Researcher: The target is a Bacillus phage portal protein, possibly just one domain of it: MEKEGGTYSPLPWRVVRTNSDLYIYSAYSKLEKKRFPYSNGRIIAKVADYTGFSQGKNAKLIAAAPELLIAAKLAFAYLNRKGPDDAASVEHKLKHILSKVIAKAEEHEADTTEMGEYRCSTRHK

The starting design is a 63-residue minibinder: MPDISDDELLNMMEAAFDLADIAINSDDIEGFNGDSDPYAEEYDALARELEALADYYFYRELQ

Co-folded model of the target and the binder:
Amino acid sequence: MEKEGGTYSPLPWRVVRTNSDLYIYSAYSKLEKKRFPYSNGRIIAKVADYTGFSQGKNAKLIAAAPELLIAAKLAFAYLNRKGPDDAASVEHKLKHILSKVIAKAEEHEADTTEMGEYRCSTRHK
Amino acid sequence: MPDISDDELLNMMEAAFDLADIAINSDDIEGFNGDSDPYAEEYDALARELEALADYYFYRELQ
């Protein structure tokens, strides 16, 4: 829990519409709301509107990412508790896919093999 | 952490999918309003509990 800059914004994430723009916010905790009662939280993103696809659906999918990640982690844990499986089984393949997707979402690519605290650098803007 | 049954883990996974569905279908918050979702506190508490459990079980199994 003591990560710095190496973890994503606290859940839940919510869609906030301001004028015709859509933003994704990380909601404040109860204590933070007392200190900043008129704020929607910490801004995460502004959702583009020029893709030729639904801005609203994109925003909602982004806002659901933390809960989807939770579900993926639990699914992995469930499948892994069944013990070693046939490498060709669907269950084994699902575990592998889930592990890769979670690692991609959780940390920089290098951290997936070492797991642990990681400080994001300015390697790429 | 106490042992958790497979059925309990599946129930937690279903709960996480339900939370994701609520997040996808929840109303937007207009501007800098306060909370307008009458169930926000209950959903937030459940989501944070599930996050902690998911992290615990995932990283335990990963190592």

Where does it sit?

Modeller: Its two helices lie against a target helix running from about K60 to R81, which offers a nonpolar stretch around I70, A71 and L74 with charged residues alongside. The binder also reaches the target's L11 to R17 segment, I102 and E106. All structures and effects on binding here are computed predictions, not measurements.

Researcher: What does I4→L/F32→W/Y57→F do to the binder?

Modeller: It ranks about the same, so the start remains the working design. Position 4 hydrogen-bonds to target R81 through its backbone, which leucine preserves. W32 keeps the loop's contact with target Y38 but loses S39, and position 57 only grazes the target either way.

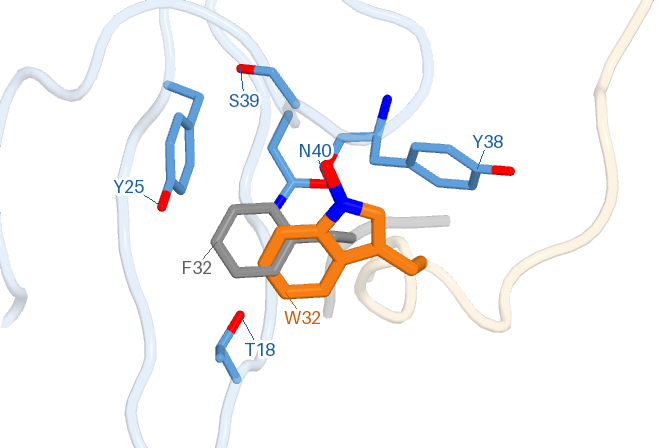
F32→W near target Y38 and S39, with the old side chain gray, the new one orange and target residues blue. In every panel, a dashed line is a polar contact in that particular model; the text follows the consensus of the predictions, so the two can differ.

Researcher: And S5→F/M13→P/L19→R?

Modeller: That ranks worse, with no reliable placement on the target. In the first helix, M13 rested on target L74 and A75, and L19 on E67. Proline disrupts helices, making it a likely culprit, though the other mutations may contribute.

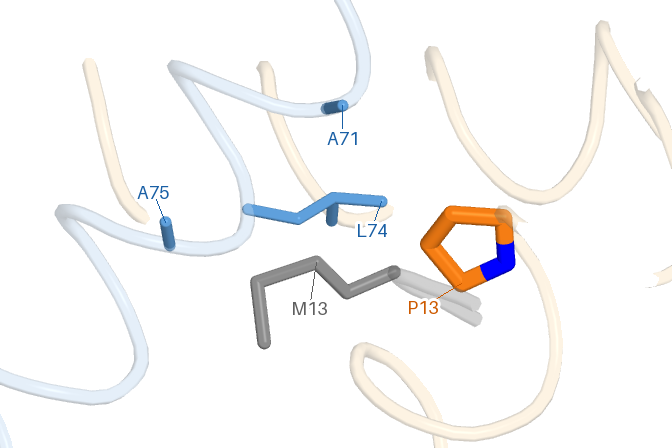
M13→P overlaid on the earlier pose, beside target A71, L74 and A75.

Researcher: How does L9→R/M13→E fare?

Modeller: It ranks worse, and its pose is uncertain. L9 lay against target A77, Y78 and R81. Both mutations put charge on the first helix's nonpolar face, where burying it is probably costly.

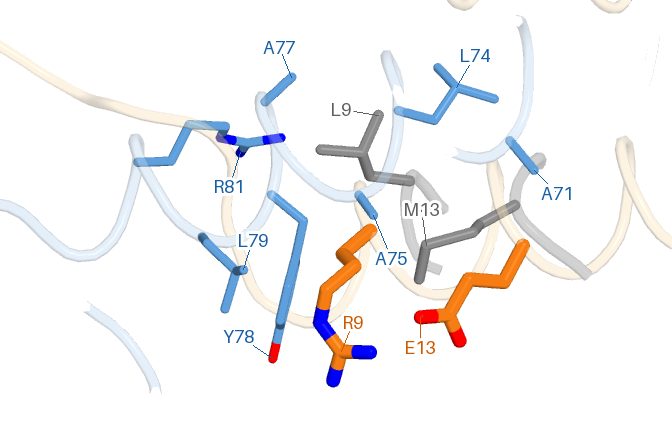
L9→R/M13→E overlaid on the earlier pose, near target L74, A75, Y78 and R81.

Researcher: What about I4→L/L10→I/D28→N?

Modeller: The ranking holds about level, though with no dependable pose, so it is not adopted. These are conservative swaps: isoleucine stays hydrophobic where L10 met target Y78, and D28 only brushed target V15 and R17. Whether those contacts survive is unclear.

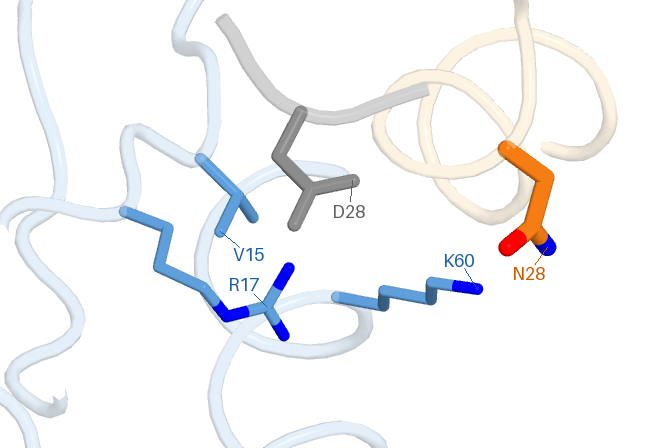
D28→N overlaid on the earlier pose, near target V15, R17 and K60.

Researcher: And L10→P/L50→Q?

Modeller: This pair ranks worse and cannot be placed with confidence. Proline replaces the leucine against target Y78 and may distort the first helix. L50 had little contact with target I70, but a polar glutamine could disturb the binder's own packing.

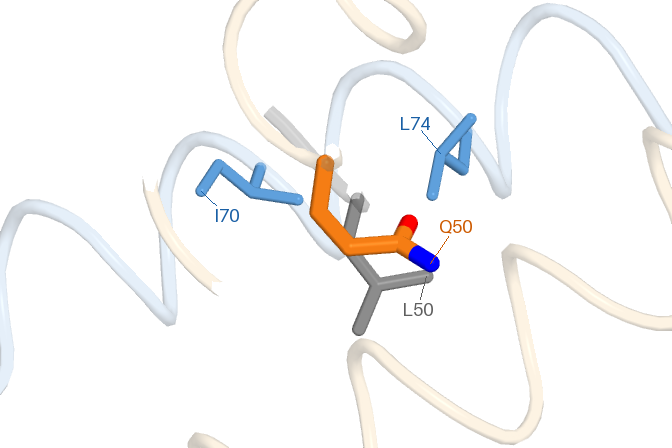
L50→Q near target I70 and L74.

Researcher: What comes of M13→A/F58→Y?

Modeller: It ranks better and becomes the working design. In the second helix, Y58 keeps phenylalanine's contacts with target K73, F76 and I102, and adds packing and a hydrogen bond to H108. A13 still touches target L74 while giving up A75. The new hydroxyl is a plausible source of the gain, but neither mutation appears alone.

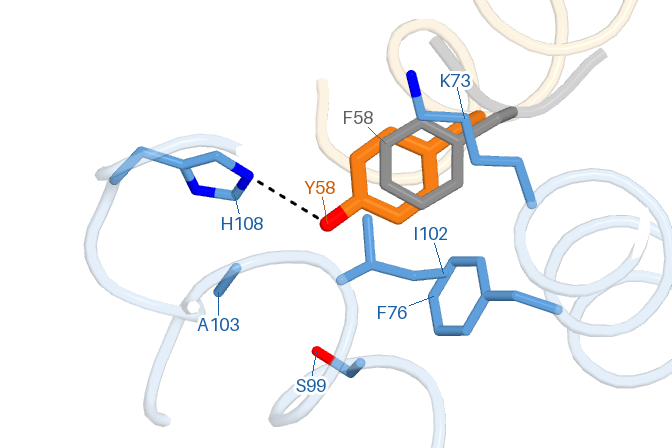
F58→Y among target K73, F76, I102 and H108.

Researcher: Then F17→L/A23→K/E61→A?

Modeller: That ranks far worse, with no trustworthy pose. F17 only skimmed target A71, A23 sat against A64, and E61 hydrogen-bonded to N80 while lying on F76, A77 and R81. These old contacts cannot tell us which mutation is responsible.

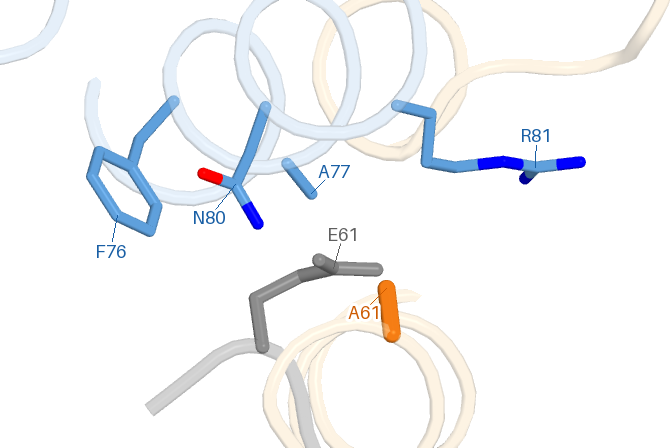
E61→A overlaid on the earlier pose, beside target F76, A77, N80 and R81.

Researcher: What does G31→A/Y43→E/A47→S do?

Modeller: The ranking hardly moves, and the working design stays. E43 loses the tyrosine's hydrogen bond to target E67, while positions 31 and 47 remain marginal contacts. That bond may be dispensable, or its loss may be offset by a new salt bridge from binder D37 to target K33.

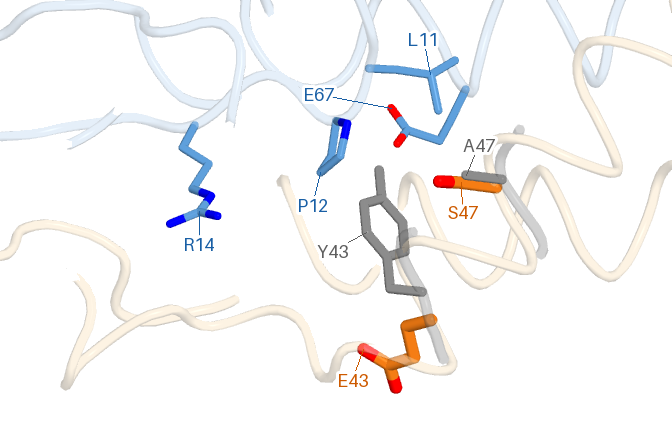
A47→S and Y43→E near target L11, P12, R14 and E67.

Researcher: And A23→K/Y43→R/E61→A?

Modeller: It ranks far better, and this is now the working design. Where alanine only rested on target A64, K23 also forms a salt bridge with E67 and hydrogen-bonds to the backbone of W13 and A63. Lysine's long, positive side chain suits that acidic, polar spot. R43 has no lasting target contact, and A61 keeps target F76, A77 and N80 without the hydrogen bond.

A23→K and E61→A also occur in the far worse trial containing F17→L, so they do not guarantee a gain. Keeping F17, introducing R43, or both must matter, for reasons the contacts leave open.

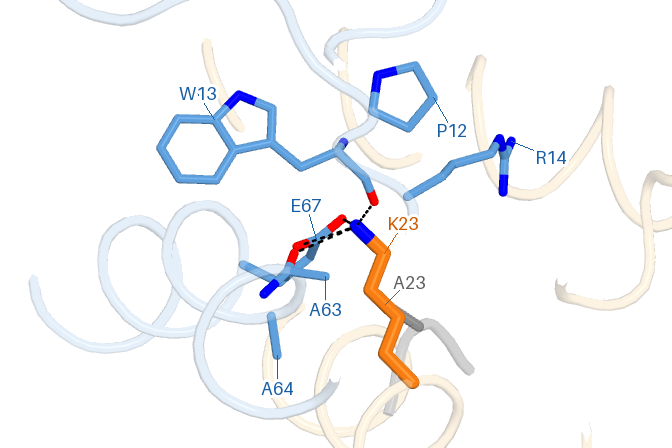
A23→K among target W13, A63, A64 and E67.

Researcher: What about D35→E/E51→Q?

Modeller: It ranks about the same and is not kept. Loop position 35 stays clear of the target. Q51 lies on target L11 and I70 as glutamate did, suggesting this contact does not need a charge.

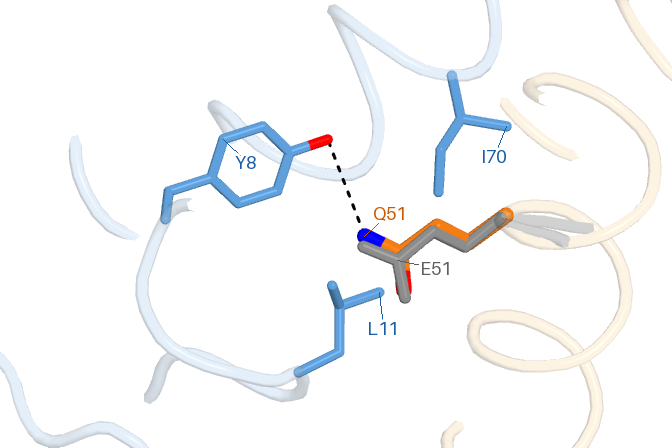
E51→Q near target Y8, L11 and I70.

Researcher: And G31→E/E51→Q?

Modeller: The ranking is essentially unchanged, so the working design stands. Q51 again preserves its packing, and position 31 makes no stable contact before or after. Binder E41 loses its salt bridge to target K30 at no evident cost.

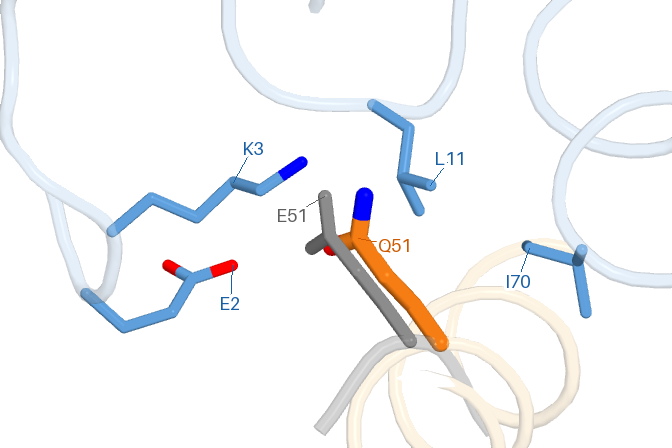
E51→Q with target E2, K3, L11 and I70.

Researcher: How does G31→E/F32→E/D55→N compare?

Modeller: It ranks level, so nothing carries forward. The previously free loop positions now meet target R17, E31 by packing and E32 through the backbone. N55 trades a salt bridge with target K73 for a hydrogen bond, but also removes a negative charge near target E106. Those effects may cancel.

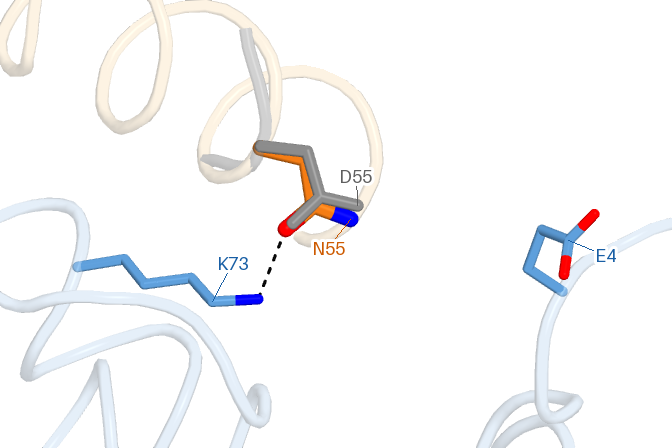
D55→N near target E4 and K73.

Researcher: What happens with D44→I/L50→F/A54→E?

Modeller: That ranks far worse. I44 keeps target P12 but loses the salt bridge to R14, while F50 packs more fully on I70. E54 gains a salt bridge with target K73, yet loses alanine's contact with L74 and sits near the like-charged E106. Binder Y58 also loses its hydrogen bond to H108. A larger, charged residue at 54 may unsettle the second helix, though the blame could be shared.

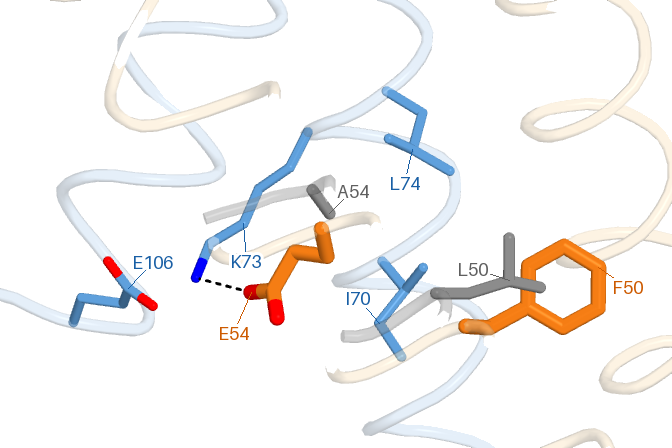
A54→E and L50→F beside target I70, K73, L74 and E106.

Researcher: And I4→V/S36→P/A40→Q?

Modeller: There is no real shift in rank, and the working design remains. V4 retains the backbone bond to target R81, and loop position 36 stays off the target. Q40 hydrogen-bonds to R14, which alanine scarcely reached. Meanwhile binder Y58 and Y59 lose contact with target H108, so either the changes balance or that contact is not essential.

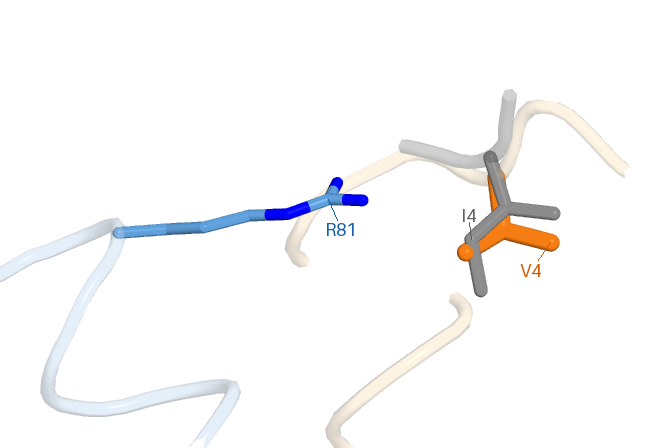
I4→V beside target R81.

Researcher: What does A20→S/L53→R/Y58→A give?

Modeller: It ranks far worse, without a convincing pose. Alanine at 58 removes the ring that lay among target K73, F76, I102 and H108, probably a substantial loss. The other mutations add polarity where A20 met target E67 and L68, and charge where L53 brushed L74, so they may also hurt.

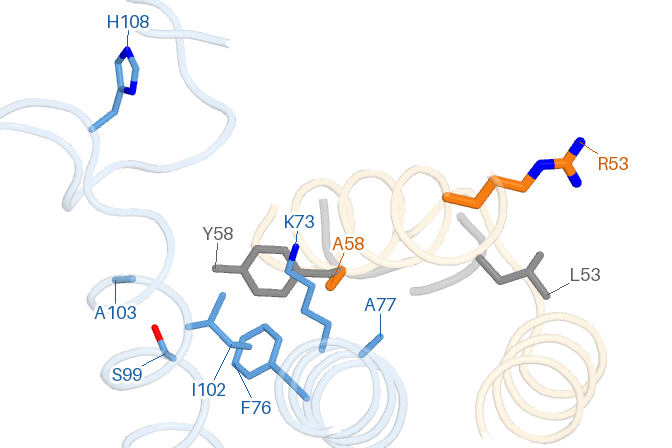
Y58→A and L53→R near target K73, F76, I102 and H108.

Researcher: And A16→V/N33→D/E51→D?

Modeller: This ranks far worse, even though D51 keeps target L11 and I70 and adds a salt bridge to K3 and a hydrogen bond to Y8. Position 33 remains off the target. V16 keeps target I70 but loses A71, and binder D6 and L9 lose packing around target A77, Y78 and R81. Branched valine may be too bulky where alanine fitted, shifting the first helix.

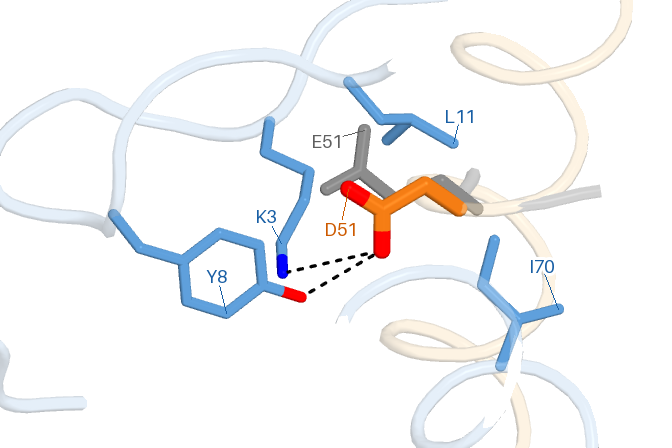
E51→D near target K3, Y8, L11 and I70.

Researcher: What about L19→I/I29→A/A54→D?

Modeller: It ranks far worse, and no pose is dependable. L19 lay on target E67, and alanine cuts short the I29 side chain that met V15 and L22. Aspartate puts charge where A54 nestled against target I70, K73 and L74. Both acidic substitutions at 54 accompany large drops, although neither is isolated.

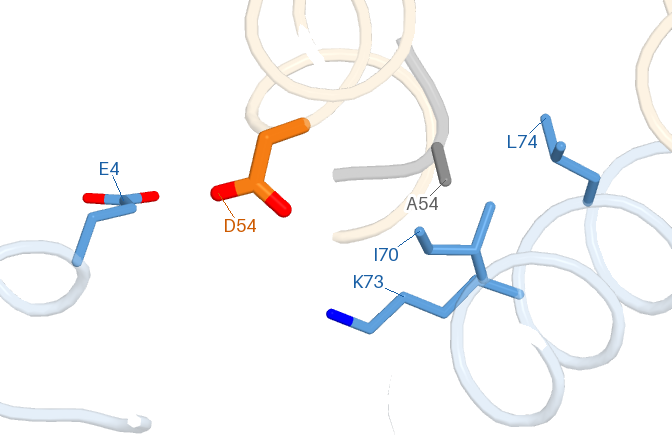
A54→D overlaid on the earlier pose, near target I70, K73 and L74.

Researcher: Which design ranks best overall?

Modeller: The one carrying M13→A/A23→K/Y43→R/F58→Y/E61→A. It ranks far better than the start, with a confidently predicted interface: MPDISDDELLNMAEAAFDLADIKINSDDIEGFNGDSDPYAEERDALARELEALADYYYYRALQ

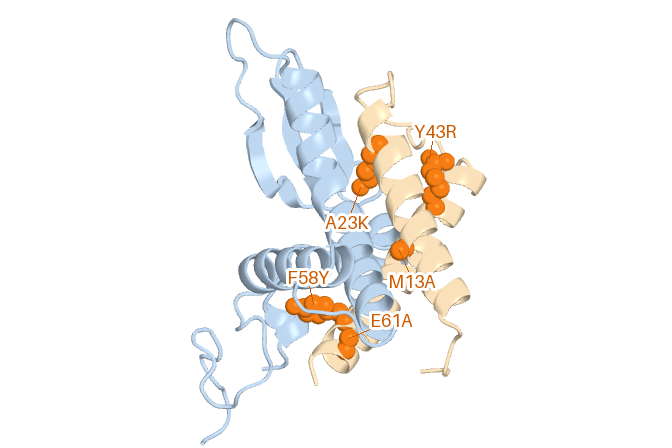
The final complex, with the target pale blue, the binder pale orange and the changed side chains as orange spheres.

Researcher: So what does this target want from a binder?

Modeller: The predictions favor a close nonpolar fit along its central helix. On the binder, that means hydrophobic L9 and L10 against target Y78, and small residues at 13, 16, 20 and 54 along the stretch from L68 to L74. They favor an aromatic ring at 58 against target F76 and I102, with tyrosine able to reach H108. Polar contacts border this core: binder K23 with target E67 and nearby backbone, D6 with R81, and D44 with R14. K23 is favored in a design that also has F17, R43 and A61.

Positions 4, 31, 32, 35 and 36 appear tolerant, and 51 accepts glutamine. The patterns to avoid are proline in the first helix, charge at 9, 13 or 54, added bulk at 16, and loss of the ring at 58, each inferred from combined mutations. In these predictions, an extra salt bridge does not rescue a design that loses its close packing.